User: Which surface of this DUF3052 domain-containing protein does the nanobody cover?

Target: MPRTIAEKLQIRPNTEVLFGPSTPEQRALLDPLPEGVILVDGIDRDTSDVAVMFARNRDELDALLIGTFPLFTTPKAIWIGYPKGNKADINRDSIWERAEEVGWTLNGNVSLSDTWSSVRLKRQD

Starting nanobody: QLQLVESGGGLVQAGGSMRLSCAASRNISRYIVGWHRQAPGKQRELVASIVLEYPWYADSVKGRFTISRDNTKNTVYLQMNSLKVEDTAVYYCAARSFRTLETYWGQGTQVTVSS

Backbone model:
Amino acid sequence: MPRTIAEKLQIRPNTEVLFGPSTPEQRALLDPLPEGVILVDGIDRDTSDVAVMFARNRDELDALLIGTFPLFTTPKAIWIGYPKGNKADINRDSIWERAEEVGWTLNGNVSLSDTWSSVRLKRQD
Amino acid sequence: QLQLVESGGGLVQAGGSMRLSCAASRNISRYIVGWHRQAPGKQRELVASIVLEYPWYADSVKGRFTISRDNTKNTVYLQMNSLKVEDTAVYYCAARSFRTLETYWGQGTQVTVSS
Repeated sequence: MPRTIAEKLQIRPNTEVLFGPSTPEQRALLDPLPEGVILVDGIDRDTSDVAVMFARNRDELDALLIGTFPLFTTPKAIWIGYPKGNKADINRDSIWERAEEVGWTLNGNVSLSDTWSSVRLKRQD
Repeated sequence: QLQLVESGGGLVQAGGSMRLSCAASRNISRYIVGWHRQAPGKQRELVASIVLEYPWYADSVKGRFTISRDNTKNTVYLQMNSLKVEDTAVYYCAARSFRTLETYWGQGTQVTVSS
């Protein structure tokens, strides 16, 4: 049985997911969700298990890496969704480079669709 | 060389409202801007921040405070509603550059909430 996108992102039943501002297209990427999952938005919570946020360009990437993710205390997995291909000013390699510069490393990659991919972030030691 | 000037502080009765303003000397669209506060004898704490469209709030103020930004005026606001005596502090505006990671601070504005 192939794993769902949500399962690949380590989203488990009966957990909270901190899910950033998104389009209906981006929200649909997570379907189907495991039973009992609650998506919360725009709020730093001490009970969220996984965080999934989107960046379409370098400014949004910097906002997440520098301004948002350092405030998280509980997620065991933090994901950035980003556009595939050459149509954005960020890609997996530039995200990796920037993350390393500002205190993060990448430790996972999941394709979300034909047009969206994601990377997992981990704090440097 | 970013300069930040806070205004809007003062005395207010518990349950009341107050709006703080932070005027920047230049465009702040590429900065993480936040409000910190320091009560007497306590460490300075981040209360709210905003970058692009992503506000963040400390648990102690969530639902009562709202941070917003007007990039055409280079100004960030903190709307404080349902104020409590525990909100009494000096409030500081801070901005951190995306590029240099340097943080610039205002001089602070006193907020005093009386019961």

Expert: It covers a mostly helical face, from target D59 to L71, and nearby loops bearing P21 and D44. Small and nonpolar side chains fill the middle, with acidic ones at the edges. Every structure here is predicted, and every binding outcome is computed from those structures rather than measured. Numbering runs sequentially along each chain, without an antibody scheme.

Each variant changes the binder and is compared with the parent, the best design so far, which is replaced only by an improvement.

User: Does R30->K make the binder less effective?

Expert: No, it is predicted to be about equally effective, so R30 stays. Either side chain at this CDR1 position forms a salt bridge with target D59, suggesting that the positive charge is what matters.

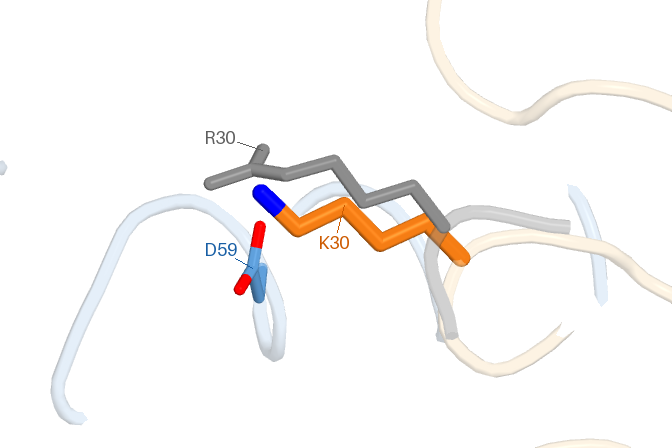
R30->K beside target D59, with the old side chain gray, the new one orange and the target's residues blue. Here and below, any dashes link polar atoms that lie close in one sampled model; the discussion ignores those that don't recur across predictions.

User: What does F98->M do to affinity?

Expert: It raises predicted affinity, and this variant becomes the parent. In CDR3, methionine keeps phenylalanine's contact with target D62 and its backbone hydrogen bond to target R98, and also reaches A63. A flexible chain may fit the helix better than a rigid ring. Meanwhile, binder Y54 gains contact with target I43 and loses a hydrogen bond to the target backbone.

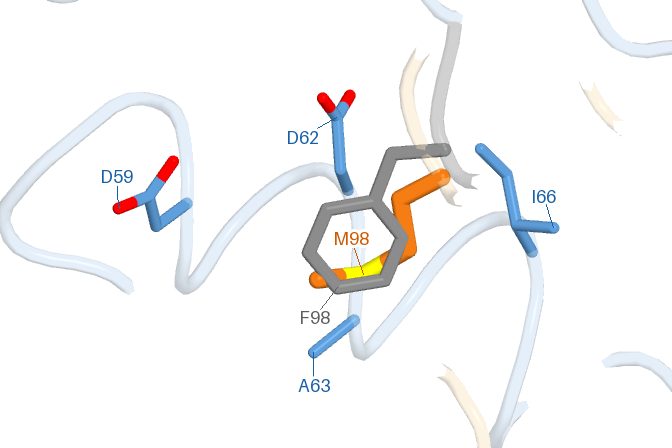
F98->M with target D59, D62, A63 and I66.

User: Quick check on L52->H/Y57->F: gain, loss, or wash?

Expert: A large predicted loss. In the parent's CDR2, L52 rests against target E60 and A63, while Y57 only grazes D44. The variant has no reliable bound arrangement. Replacing leucine with a polar ring is a plausible cause, but neither change is isolated.

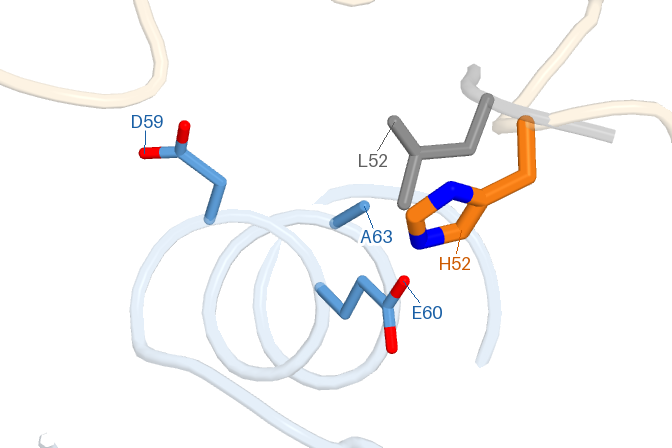
L52->H with target D59, E60 and A63.

User: What's the likely effect of Y54->H/L101->I?

Expert: A large loss in binding is expected. Binder Y54 in CDR2 lies among target P21, I43, M53 and L64, and L101 in CDR3 meets target I66. The variant cannot be placed with confidence. Histidine may suit that nonpolar patch poorly, or isoleucine's branching may disturb the fit.

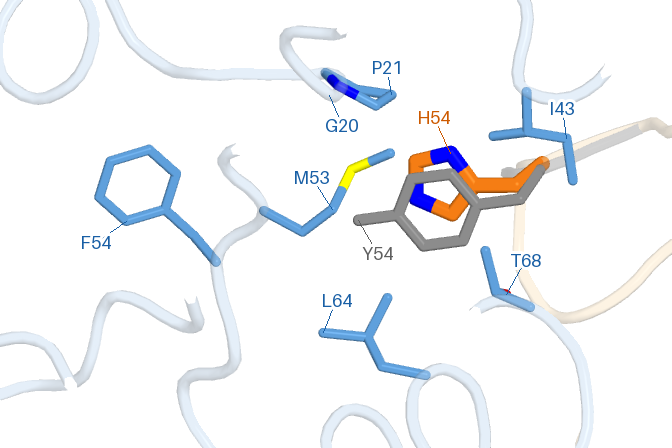
Y54->H laid onto the parent's pose, near target P21, I43, M53 and L64.

User: Does I32->F weaken binding?

Expert: Yes, predicted binding is far weaker. I32 in CDR1 sits against target I66 and G67, and with phenylalanine no dependable complex emerges. Glycine lets the binder approach the helix closely, which may leave too little room for a ring.

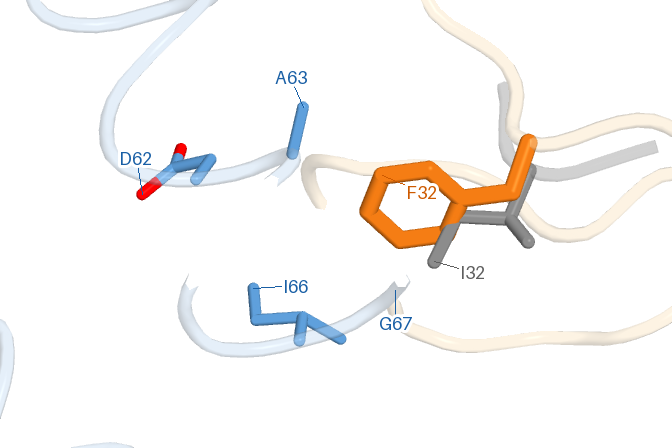
I32->F with target D62, A63, I66 and G67.

User: What does L52->Y do to affinity?

Expert: It sharply reduces predicted affinity. Leucine's fit against target E60 and A63 gives way to an uncertain placement. This single change shows that binder position 52 is sensitive by itself, perhaps to bulky, partly polar rings.

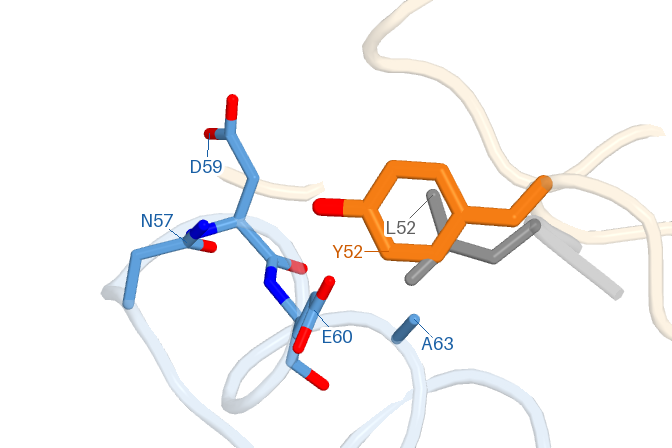
L52->Y with target N57, D59, E60 and A63.

User: Is M98->H a gain, a loss, or a wash?

Expert: A large computed loss. Methionine lies along target D62 and A63, whereas the histidine variant finds no convincing position. A rigid, polar ring probably cannot reproduce that packing.

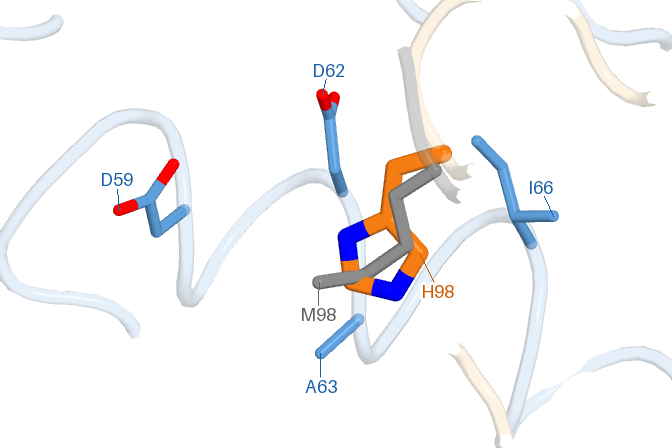
M98->H with target D59, D62, A63 and I66.

User: What should I expect from P55->I?

Expert: A large gain in predicted binding, making this the new parent. Direct contacts don't explain it: proline at this CDR2 position only brushes target I43, and isoleucine only brushes G42.

Elsewhere, binder L46 now meets target L71, binder L52 reaches target D59, and binder Y54 regains its hydrogen bond to the backbone of target F54. Binder Y54 and W56 lose their packing with target I43 and D44, respectively. Removing proline's backbone constraint may let the loop settle differently.

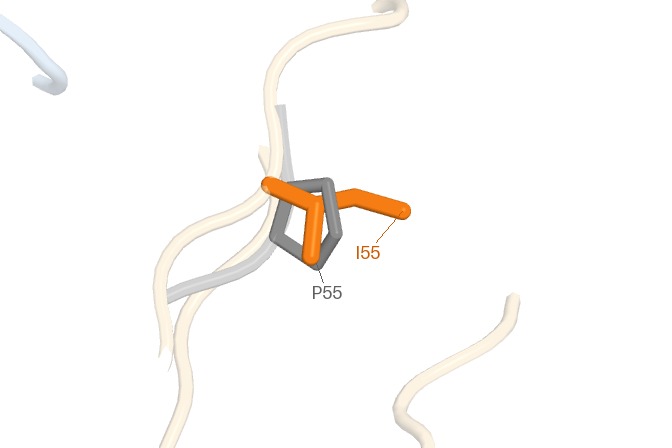
P55->I, with no target residue close enough to draw.

User: Does S49->Y/L52->I make the binder less effective?

Expert: Yes, far less effective in the prediction. S49 in CDR2 scarcely reaches target G67 and L71, while tyrosine presses against both and T68, adding hydrogen bonds. I52 keeps leucine's contacts with target D59, E60 and A63. The contacts don't explain the loss, and a richer set of them need not mean a better design.

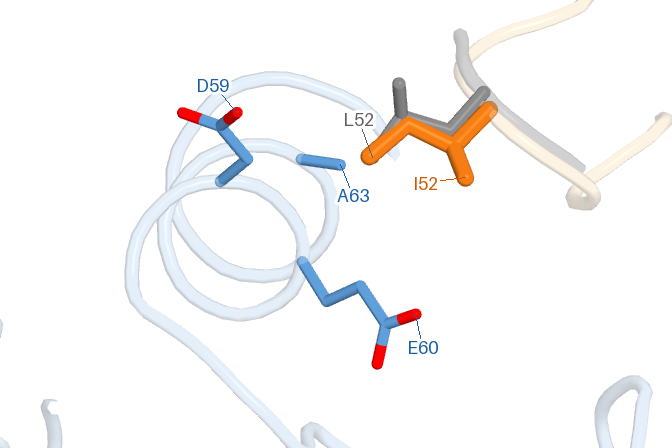
L52->I with target D59, E60 and A63.

User: How does Y54->L/W56->Y affect affinity?

Expert: It raises predicted affinity, and both CDR2 changes enter the parent. Binder L54 keeps target P21, trades A63 and L64 for I43 and T68, and gives up tyrosine's hydrogen bond. Binder Y56 keeps target L71 and adds I43 and D44, while binder Y57 gains a backbone hydrogen bond to D44. The smaller pair may fit closer to this target loop, though neither change can take sole credit.

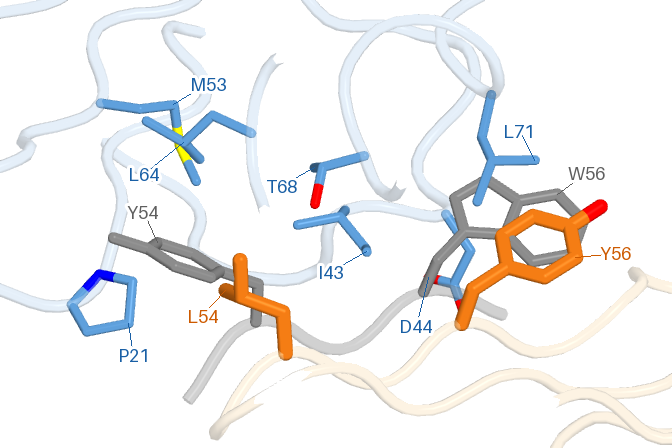
Y54->L/W56->Y with target P21, I43, D44, T68 and L71.

User: Quick check on T103->E: gain, loss, or wash?

Expert: A predicted wash, so T103 stays. Neither side chain at this CDR3 position makes lasting contact with the target, which probably explains why the added charge matters little.

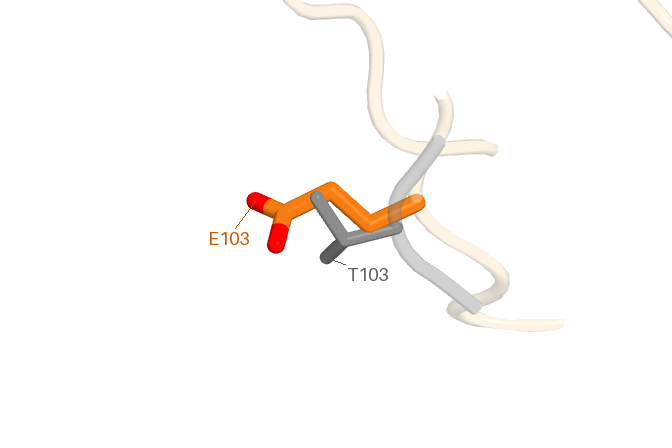
T103->E, with no target residue near enough to show.

User: What's the likely effect of E53->F?

Expert: A loss in modelled binding. Both side chains at this CDR2 position touch target P21, but binder Y57 loses its backbone hydrogen bond to target D44. The ring gains no new partner and may shift the loop.

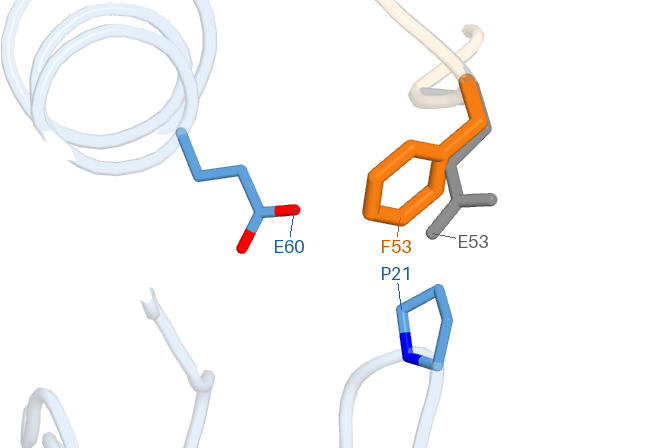
E53->F with target P21 and E60.

User: Does I32->K/V51->Q weaken binding?

Expert: Yes, it is predicted to weaken it greatly. Binder I32 and CDR2's V51 together cover target A63, I66 and G67, and the variant has no trustworthy placement. Burying a charge or an amide on that nonpolar stretch is probably costly, though their effects can't be separated.

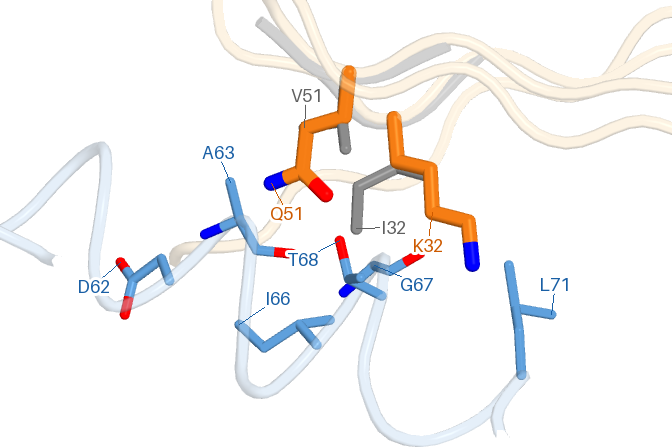
I32->K/V51->Q laid onto the parent's pose, near target A63, I66 and G67.

User: What does E53->G/I55->T do to affinity?

Expert: It greatly reduces computed affinity. Glycine gives up glutamate's contact with target P21, while threonine, like isoleucine, hardly reaches target I43. Binder Y57's hydrogen bond to target D44 also disappears. Either change might loosen CDR2.

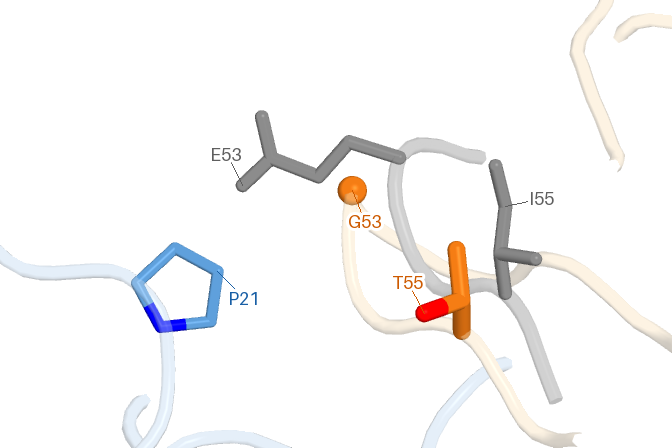
E53->G/I55->T with target P21.

User: And E53->R/M98->L: gain, loss, or wash?

Expert: A predicted loss. Binder R53 no longer meets target P21 and sits near target R56, where the like charges may repel. L98 keeps target D62 and the backbone hydrogen bond but trades A63 for I66. Binder L54 also loses target I43, and Y57 its bond to D44. Either change could be responsible.

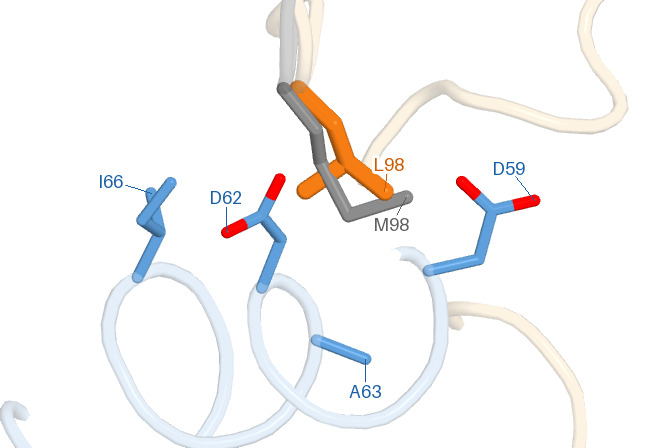
M98->L with target D59, D62, A63 and I66.

User: What should I expect from S49->K?

Expert: A large loss in predicted binding. Serine only skims target L71, and with lysine the binder's position becomes uncertain. Tyrosine here also belongs to a much poorer variant, so the site may need a small residue.

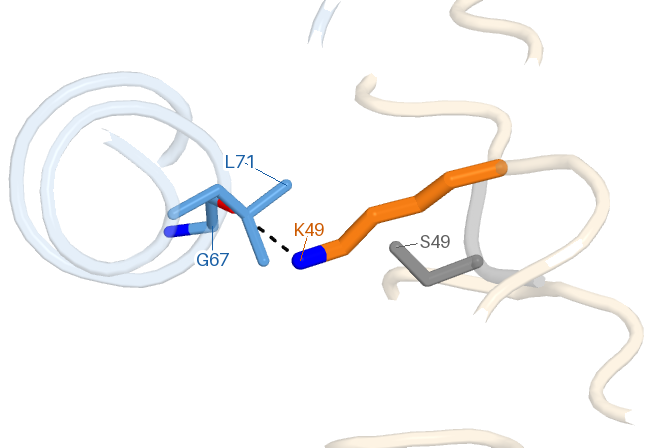
S49->K with target G67 and L71.

User: Does I32->L/M98->L make the binder less effective?

Expert: Yes, less effective as modelled. L32 keeps target G67 but loses I66, and L98 again swaps target A63 for I66. Binder L54's contact with target I43 and Y57's bond to D44 are lost too. Side-chain shape seems to matter even when nonpolar character is preserved.

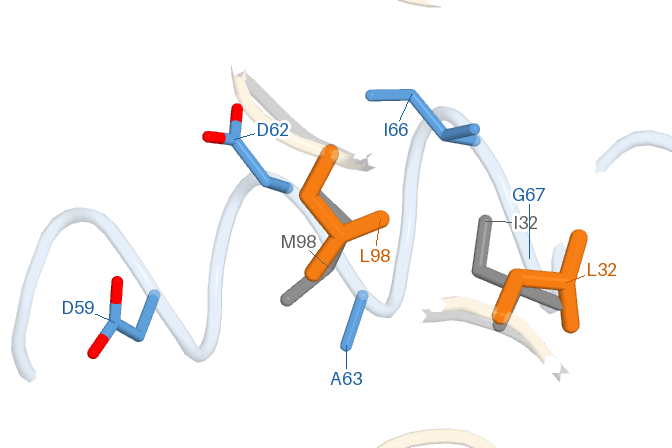
I32->L/M98->L with target D62, A63, I66 and G67.

User: How does I32->Y affect affinity?

Expert: Predicted affinity falls steeply. Tyrosine meets target A63 and G67 instead of I66 and G67, and the binder sits differently. As with phenylalanine, a ring seems too bulky for the parent's arrangement.

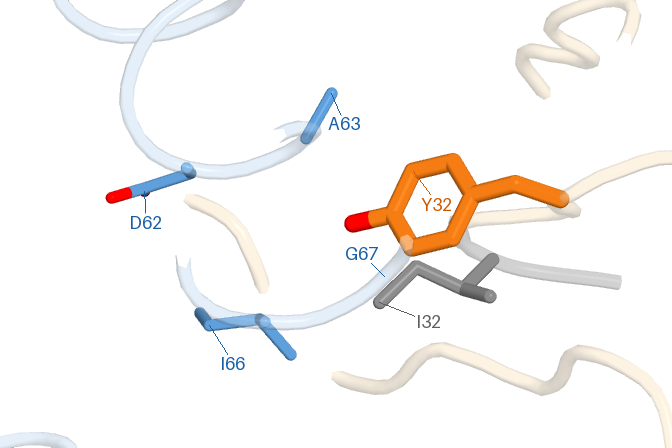
I32->Y with target D62, A63, I66 and G67.

User: Is L52->I/M98->L a gain, a loss, or a wash?

Expert: A computed loss. I52 keeps target E60 and A63 and adds D59, while L98 shifts from target A63 to I66. Every variant containing M98->L fares worse, which casts suspicion on it, but it never appears alone.

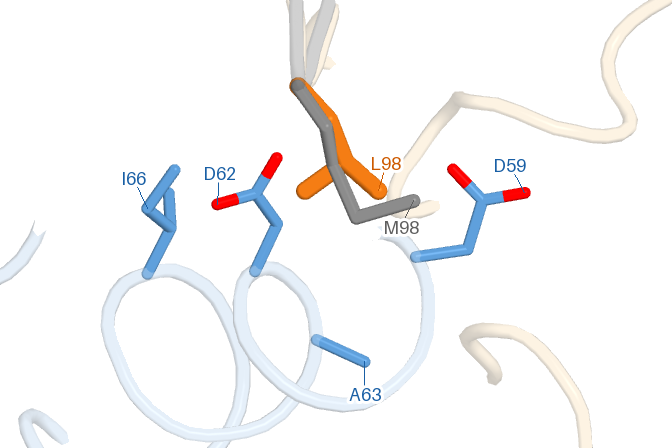
M98->L beside target D59, D62, A63 and I66.

User: Which design is best overall?

Expert: The one carrying Y54->L/P55->I/W56->Y/F98->M. It is predicted to bind far better than the start, with a confidently modelled interface.

Final nanobody: QLQLVESGGGLVQAGGSMRLSCAASRNISRYIVGWHRQAPGKQRELVASIVLELIYYADSVKGRFTISRDNTKNTVYLQMNSLKVEDTAVYYCAARSMRTLETYWGQGTQVTVSS

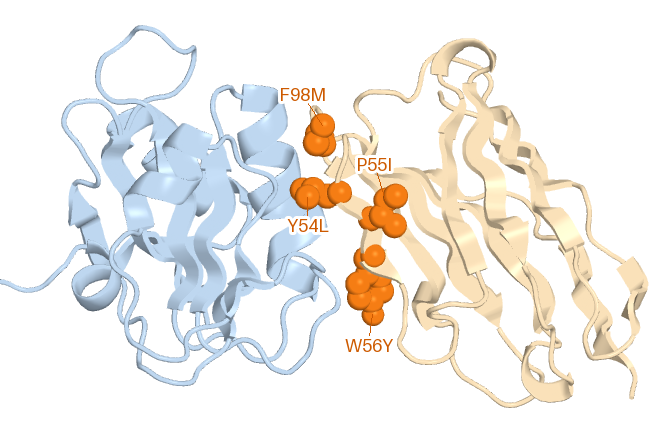
The whole final complex, with the target pale blue, the binder pale orange and side chains that differ from the start as orange spheres.

User: What does this target want from a binder?

Expert: The predictions favor nonpolar side chains without rings against target A63, I66 and G67: binder I32, V51, L52 and L101, with flexible methionine at 98. Toward target P21, I43, D44 and L71, they favor binder L54 paired with Y56, isoleucine over proline at 55, and keeping E53 and Y57's backbone hydrogen bond. At the acidic edges, binder R30 and framework K62 form salt bridges with target D59 and D44, and lysine serves about as well at 30.

They disfavor aromatic rings at binder positions 32 and 52, histidine at 98, phenylalanine at 53 and large side chains at 49. Less certainly, since the evidence comes from paired changes, they also argue against leucine at 98, polar replacements at 32 and 51, and a positive charge near target R56.